# Tuning a nanobody against a RelE/ParE family toxin

The target is a type II toxin-antitoxin system RelE/ParE family toxin from Haloferacales.

Target sequence: MSVARLKETLESLSKTVFEKQFRLDYQDLEDKVQEAVAEAIEELATEYLTEPWNHPQVKYIPDQGEIWRLKIGNQGKDIDHRIFFDINDEGLVFLTVEHRDHAYQS

Starting nanobody, numbered sequentially along the chain: QVQLQESGGGLVQAGGSLRLSCAKSGRTSSIFATGWFRQAPGKEREFVAAISRIRGSTNYADSVKGRFTILRDKGMNTAYLQMNSLEPEDTAVYYCAAGLLRELTGLEVDFWGQGTQVTVSS

Co-folded model of the target and the binder:
């Protein structure tokens, strides 16, 4: 699926917001990572929208701006990424996506 | 819409300390970086310090490194600038700044505060 098509699909999801940093990060991802990210967000925003904390790969991170993290992939693999998001009256607000090695660095 | 309000400025003797505060309100969930800039009379506004939301990493201008410390509350609702060993050349209007991007070297300021005066007398 092309980047443009994936972008249209993600933008059609109700109760989701994609912040500027997330959009830039997403555009820089390799195609296979973009597909994994889009699938994970679609799952979160459809199957878990009302209770995102029930998703097995979601974790609350209070010490880093009181945000949520959605893990994608496996340690040491090509896809080993973290999606950071907030939950508020706009719904799911996707903030940034980074590879595991960069997600915890300055 | 994000609003930034500085406080804590004032007059202090050289060698003294001062702590600035920046309170954020509005849609603060979009902010990835908070920082401080300053502008002395007749000079351009210059970067002082910044802190990132997700990693909490800090960056400082060389002129303040070791003397100033940027701090934050959880959720980045309030940021602080602890200024120690103040010198007369630190005299400036200090501005709180916030950005929608996370990169410290690429920080693009999206919101500015009104500024607070810091005056360091000899």
């Amino acid at each position: 699926m092309s980047v443009a098509r994936l972008k249209e699909t993600l933008e059609s999801l109700s109760k989701t917001v994609f912040e500027k940093q997330f959009r830039l990060d997403y555009q820089d991802l390799e195609d296979k990572v973009q597909e994994a990210v889009a699938e994970a967000i679609e799952e979160l925003a459809t199957e878990y929208l009302t209770e995102p904390w029930n998703h097995p790969q979601v974790k609350y991170i209070p010490d880093q701006g009181e945000i949520w993290r959605l893990k994608i992939g496996n340690q040491g693999k090509d896809i080993d990424h973290r999606i950071f998001f907030d939950i508020n009256d706009e719904g799911l607000v996707f903030l940034t996506v980074e590879h595991r090695d960069h997600a915890y660095q300055s | 819409q994000v609003q930034l309000q500085e406080s804590g400025g004032g007059l202090v003797q050289a060698g003294g300390s001062l702590r600035l505060s920046c309170a954020k309100s509005g849609r603060t969930s979009s902010i990835f970086a908070t920082g401080w800039f300053r502008q002395a009379p007749g000079k351009e506004r210059e970067f002082v310090a910044a802190i990132s939301r997700i990693r909490g990493s800090t960056n400082y201008a060389d002129s303040v490194k070791g003397r100033f410390t940027i701090l934050r509350d959880k959720g980045m609702n309030t940021a602080y600038l602890q200024m120690n060993s103040l010198e007369p050349e630190d005299t400036a209007v200090y501005y709180c700044a916030a950005g929608l991007l996370r990169e410290l070297t690429g920080l693009e300021v999206d919101f500015w505060g009104q500024g607070t005066q810091v005056t360091v007398s000899s």

All structures and binding effects here are model predictions, and experiments could tell a different story.

## 1. What does I54Y do in CDR2?

Result: I54Y scores below the starting design, which remains the baseline. The binder's I54 rests against target I67, while the tyrosine variant cannot be placed reliably on the target. A long, rigid ring may be a poor fit where an aliphatic side chain sat.

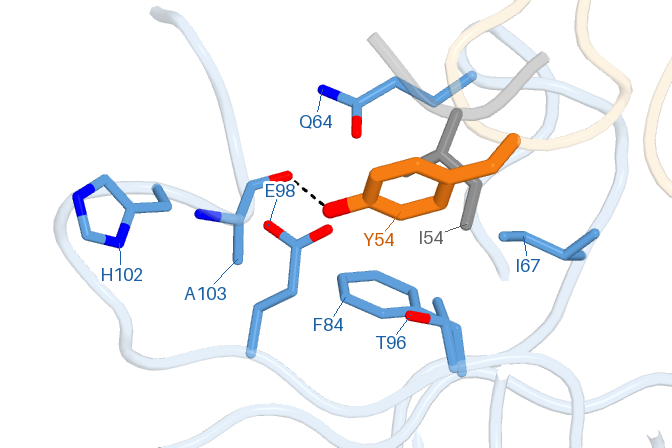
I54Y near target I67 and F84, with the old side chain gray, the new one orange and target residues blue. Each close-up shows one of several predicted models, with close polar atoms joined by dashes; some don't hold up in repeat predictions, and the text doesn't count them.

## 2. How does F32Q play out in CDR1?

Result: With F32Q the modelled interface improves greatly, making this the new baseline. Phenylalanine lies against target Q21, L95 and T96, and glutamine keeps only Q21. Binder I54 and R55 give up some contacts too, so the contacts alone don't explain the gain. Possibly the ring is too bulky here and a slimmer side chain lets the loop settle.

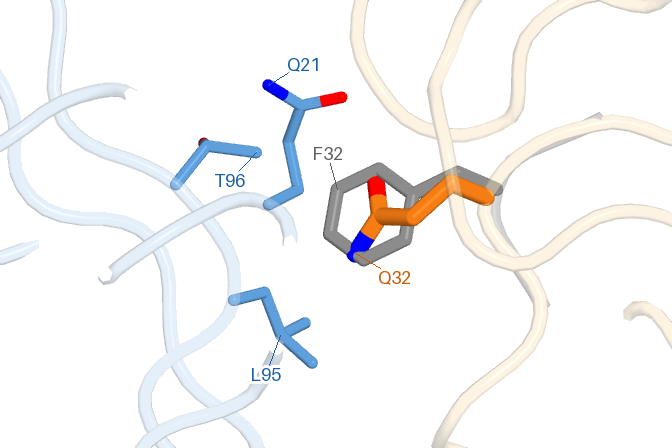
F32Q beside target Q21, L95 and T96.

## 3. What happens with S29G/L101F?

Result: S29G/L101F scores far below the baseline and is dropped. Beforehand, S29 in CDR1 only grazes target D86, N88 and L95, while L101 in CDR3 sits against the target's helical K20, Q21 and L24. The variant has no dependable pose, and this test cannot separate the two swaps.

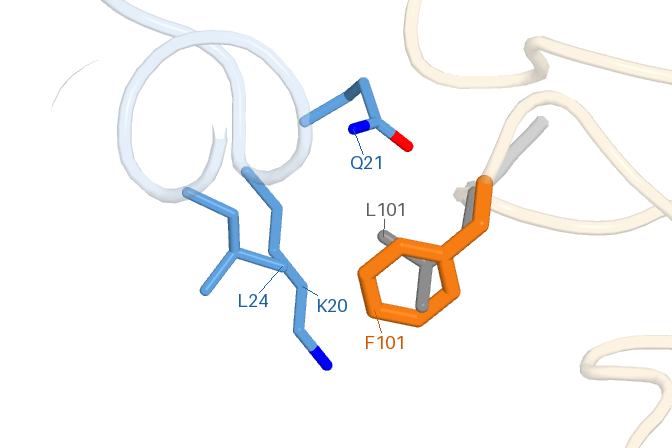
L101F with target K20, Q21 and L24.

## 4. Does G56M matter in CDR2?

Result: G56M scores about level with the baseline and is not kept. Glycine makes no lasting contact, whereas methionine reaches target Q64 and binder I54 regains target I67. There seems to be room for a side chain, but a greasy one against this polar loop residue brings no clear benefit.

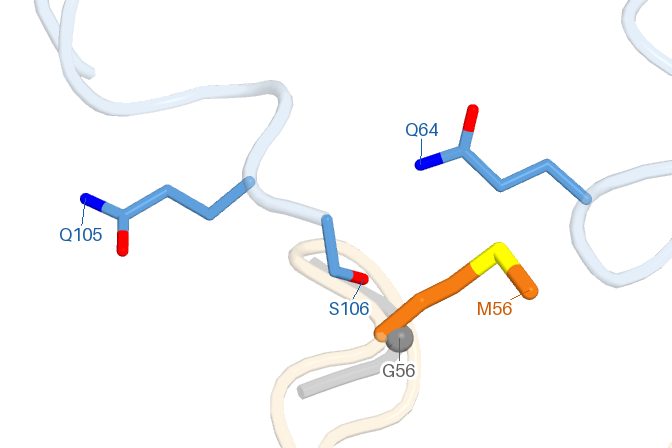
G56M with target Q64, Q105 and S106.

## 5. What comes of S30R in CDR1?

Result: S30R scores above the baseline and replaces it. Serine hardly reaches target E19, but arginine lies along it and forms a salt bridge, taking over from binder R27. Binder S29 also gains a hydrogen bond to target D86, and binder R53 one to the backbone of target Q64. A long, positive side chain plausibly suits this acidic patch.

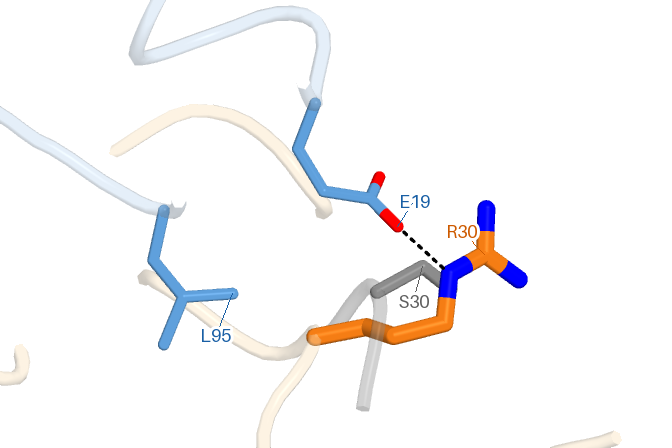
S30R near target E19 and L95.

## 6. What about S29G alone?

Result: The modelled interface deteriorates with S29G, so serine stays. In this baseline, S29 nestles against target D86 and hydrogen-bonds to it, while glycine only brushes D86 and L95. Binder I54 and R55 also lose contacts with the target's C-terminal tail. The missing hydroxyl is a likely cost, at least in this setting.

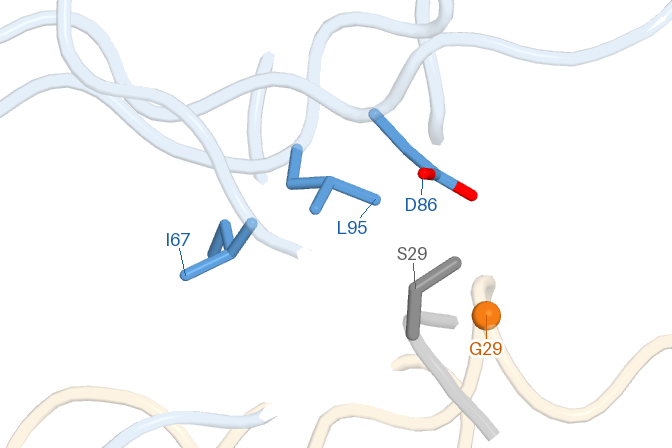
S29G with target I67, D86 and L95.

## 7. And L101F alone?

Result: L101F lands far below the baseline and is discarded. Phenylalanine touches the same target residues as leucine: K20, Q21 and L24. The changes come elsewhere, as binder R53 loses its bond to the target Q64 backbone, I54 shifts toward target I67 and T96, and framework K74 pairs with target D63. The larger ring may nudge the whole nanobody, and could also account for the drop in variant 3.

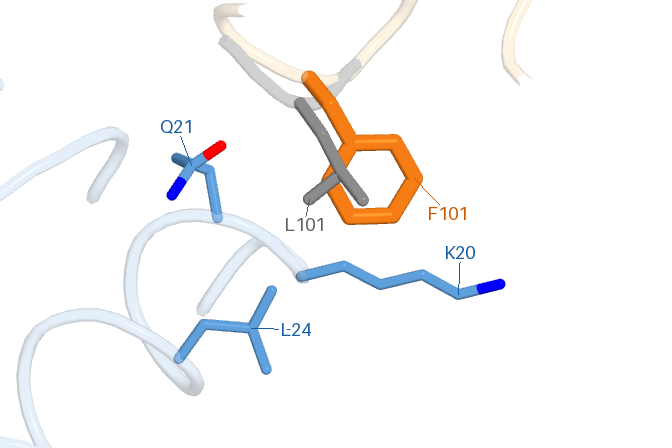
L101F against target K20, Q21 and L24.

## 8. How does R53Y/R102I fare?

Result: With R53Y/R102I the modelled interface deteriorates sharply, and both arginines stay. R53 in CDR2 bonds to the backbone of target Q64. R102 in CDR3 holds target Q21 and forms salt bridges with target D25 and E98. No trustworthy pose emerges for the variant. Isoleucine cannot pair with those acids, though either swap could be responsible.

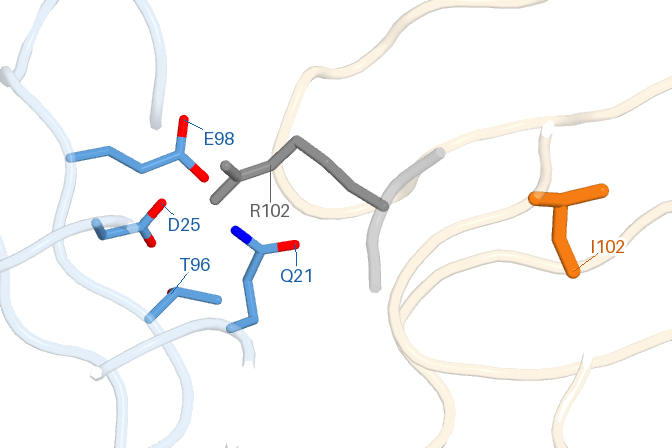
R102I laid onto the earlier design's pose, with target Q21, D25, T96 and E98.

## 9. What does R53N change?

Result: R53N scores below the baseline and is set aside. Arginine's hydrogen bond to the target Q64 backbone gives way to a faint touch, and binder L101 slips off target L24. Asparagine can donate hydrogen bonds too, but is probably too short to make this one.

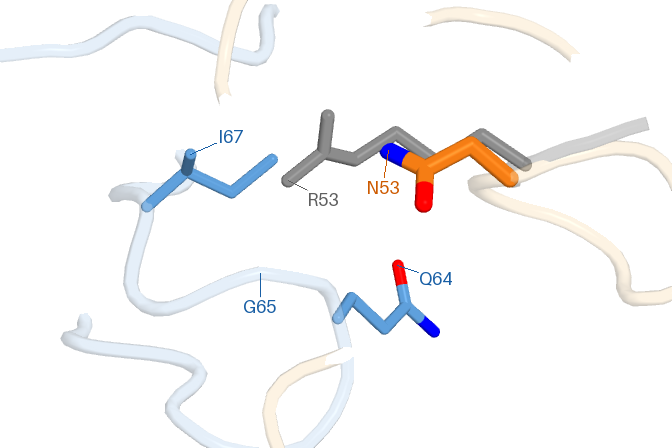
R53N near target Q64, G65 and I67.

## 10. What is the effect of L100G in CDR3?

Result: L100G falls far below the baseline, so leucine is retained. L100 only skims target Q21, yet the glycine variant has no reliable placement. Direct contacts don't explain this. Leucine may support the shape of CDR3, positioning its neighbours L101 and R102.

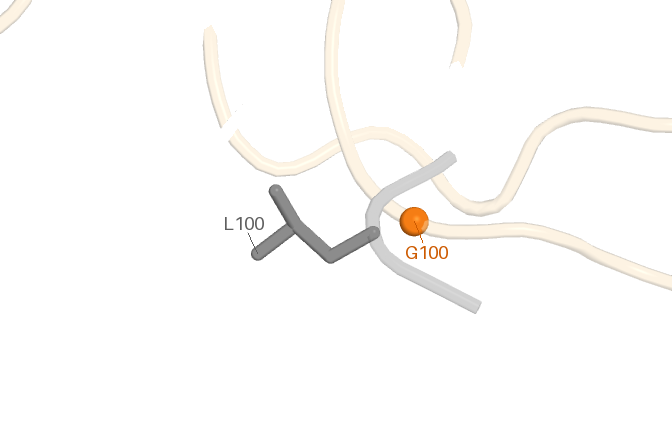
L100G, with no target residue close enough to be drawn.

## 11. Where does R55S leave CDR2?

Result: The modelled interface is essentially unchanged by R55S, and the baseline stands. Arginine contacts target H102, forms a salt bridge with target E98 and makes a backbone hydrogen bond with target S106. Serine merely grazes the target from H102 to Q105. Binder R102, already paired with E98, now also lies against it, which may explain why the second arginine is dispensable.

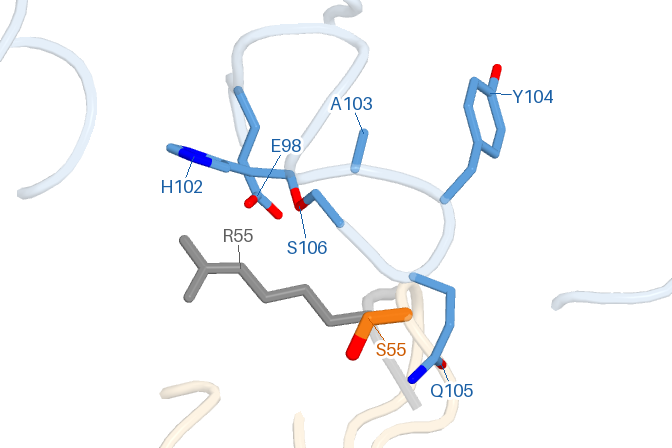
R55S with target E98 and the stretch from H102 to S106.

## 12. What follows from Q32K/G56F?

Result: Q32K/G56F scores far below the baseline and is not carried forward. Binder Q32 sits against target Q21 and T96, and G56 is only loosely near target S106. The variant cannot be docked with confidence. A charge in a snug site or a ring replacing a flexible glycine could each do harm, and neither is tested alone.

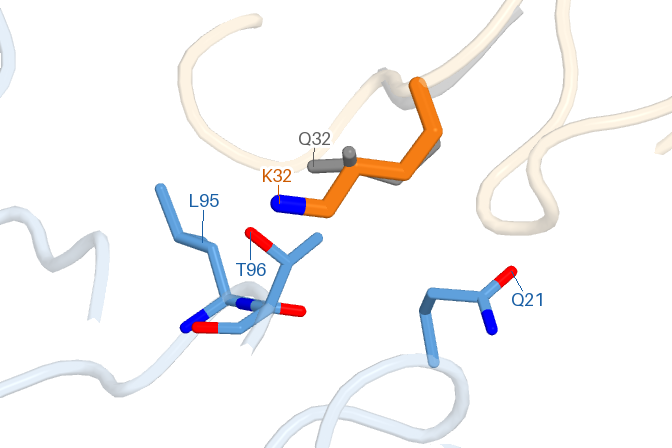
Q32K laid onto the earlier design's pose, with target Q21, L95 and T96.

## 13. How does S29G/Q32L compare?

Result: The modelled interface improves with S29G/Q32L, and both swaps enter the baseline. Glycine again gives up the bond to target D86. Leucine keeps target Q21 and trades T96 for the hydrophobic L95. Binder R102 gains a hydrogen bond to target T96, and R55 one to the target H102 backbone, although L101 leaves target L24.

Since S29G alone scores below the same baseline, Q32L is the likelier source of the gain. Leucine may supply a nonpolar surface without phenylalanine's bulk.

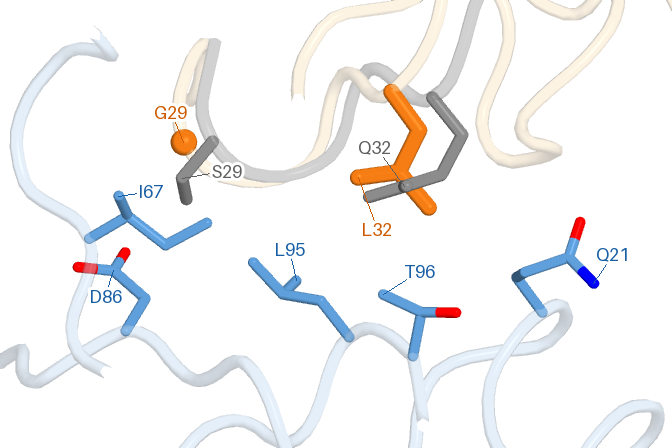
Q32L and S29G with target Q21, D86, L95 and T96.

## 14. What does R102Y do in CDR3?

Result: R102Y scores below the baseline and is rejected. Tyrosine preserves the backbone hydrogen bond to target Q21 and rests against Q21 and T96. It loses arginine's salt bridges to target D25 and E98, along with the hydrogen bond to T96. Filling the space is apparently no substitute for a positive charge between these acids.

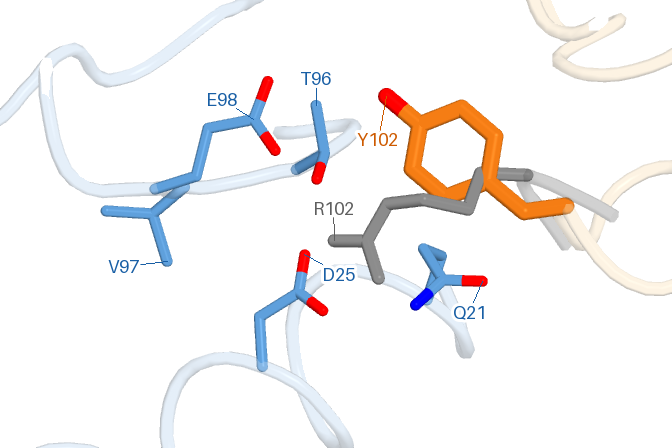
R102Y among target Q21, D25, T96 and E98.

## 15. How does R53H turn out?

Result: Under R53H the modelled interface deteriorates, leaving the baseline in place. Arginine here both bonds to the target Q64 backbone and leans on target I67. Histidine scarcely reaches Q64, and framework M76 loses its contact with that residue too. As with asparagine, reach looks like a limitation.

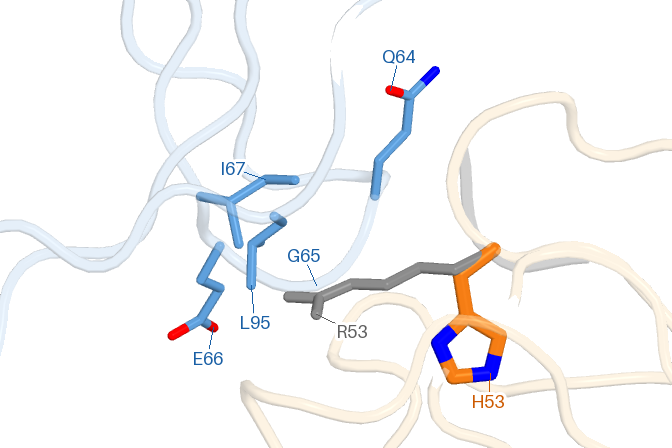
R53H near target Q64, G65 and I67.

## 16. What happens with L100I?

Result: L100I scores far below the baseline and goes no further. Isoleucine actually touches more of the target, settling against K20 and Q21 where leucine only skims Q21. Meanwhile framework K74 and M76 lose target D63 and Q64. Branching close to the backbone may reshape CDR3 and tilt the binder, which fits the structural role suggested by L100G.

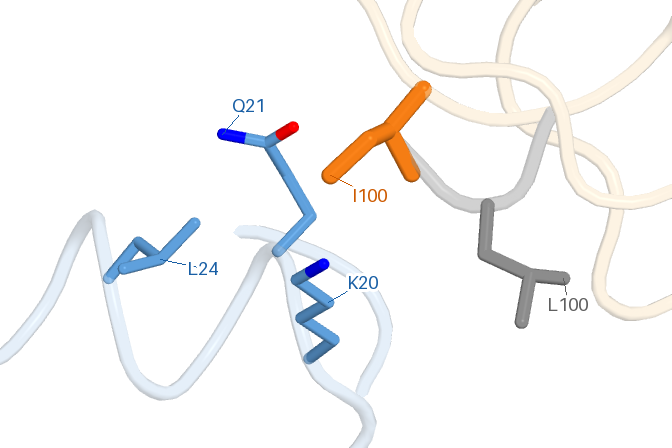
L100I near target K20, Q21 and L24.

## 17. What does R30H bring to CDR1?

Result: The modelled interface deteriorates with R30H, so arginine remains. Histidine hydrogen-bonds to target E19 and E90 and touches target V93, but the E19 salt bridge disappears. Binder R27 also loses its salt bridge to target D89, and R53 moves its bond from target Q64 to G65. A mostly neutral histidine seems to serve this acidic patch less well than a full charge.

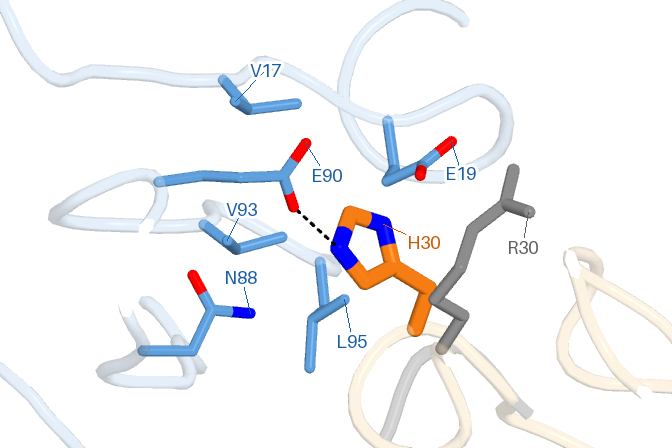
R30H with target E19, E90 and V93.

## 18. Where does R53K land?

Result: R53K comes in below the baseline and is not adopted. Lysine keeps the charge but rests on target G65, losing the Q64 backbone bond and the I67 contact. Framework M76 again comes away from target Q64. Taken with asparagine and histidine, this suggests the site needs both arginine's length and its flat, hydrogen-bonding tip.

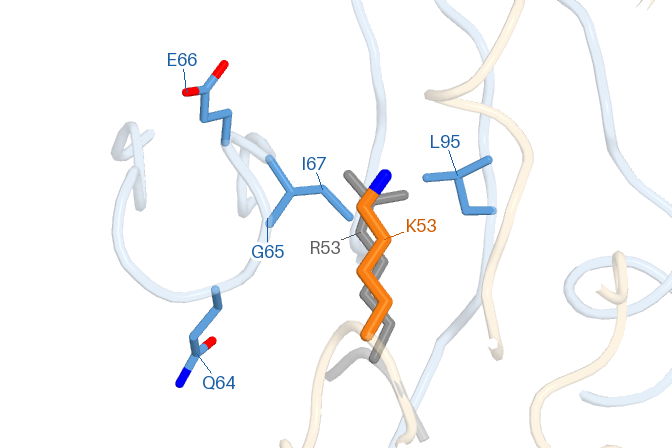
R53K near target Q64, G65 and I67.

## 19. What comes of I54L/G56D?

Result: I54L/G56D scores above the baseline, and both swaps are kept. Leucine retains isoleucine's backbone hydrogen bond to target Q64 and its contacts with I67 and F84, and adds packing against target Q64 and Y104. Glycine only brushes target Q105, whereas aspartate hydrogen-bonds to Q64. Framework R72 also gains a bond to the target D63 backbone.

Leucine may fit the hydrophobic patch more closely, and aspartate is a natural partner for a glutamine amide. Arriving together, they cannot be credited separately.

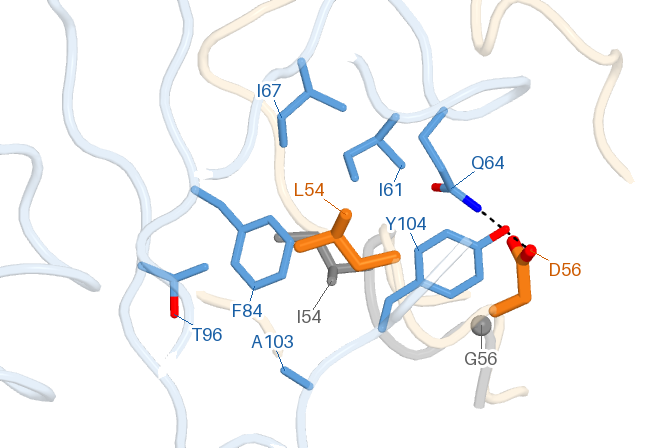
I54L and G56D with target Q64, I67, F84 and Y104.

## What does this target want from a binder?

The best design is variant 19, which carries S29G/S30R/F32L/I54L/G56D. It scores far above the start and has a confidently predicted interface.

Final sequence: QVQLQESGGGLVQAGGSLRLSCAKSGRTGRILATGWFRQAPGKEREFVAAISRLRDSTNYADSVKGRFTILRDKGMNTAYLQMNSLEPEDTAVYYCAAGLLRELTGLEVDFWGQGTQVTVSS

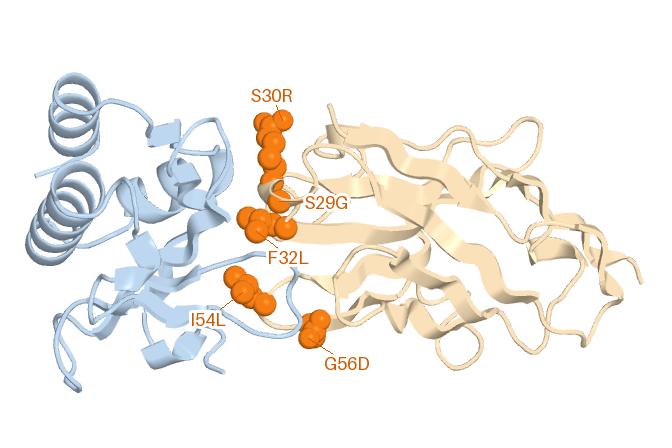
The final complex, with the target pale blue, the binder pale orange and side chains that differ from the start as orange spheres.

The predictions favor arginines facing the target's acids. Binder R102 bridges target D25 and E98, R30 pairs with E19, and R27, never swapped, pairs with D89 and E90. Binder R55 also reaches E98, but serine does about as well there.

Around the target's Q64 loop, they favor hydrogen bonding. Binder position 53 prefers arginine to asparagine, histidine or lysine, and aspartate at 56 is part of the best combination, with framework R72, K74 and M76 adding contacts nearby.

For packing, the predictions favor medium-sized aliphatic side chains: leucine at binder position 32 against target Q21, at 54 against I67, F84 and Y104, and at 101 against K20 and Q21. Binder L100 is worth keeping despite its slight contact, probably for loop shape.

The modelled results argue against aromatic rings at binder positions 32, 54 and 101, against removing the charge at 30 or 102, and against glycine or isoleucine at 100. Glycine at 29 is a cost on its own and appears in an improved design only alongside L32.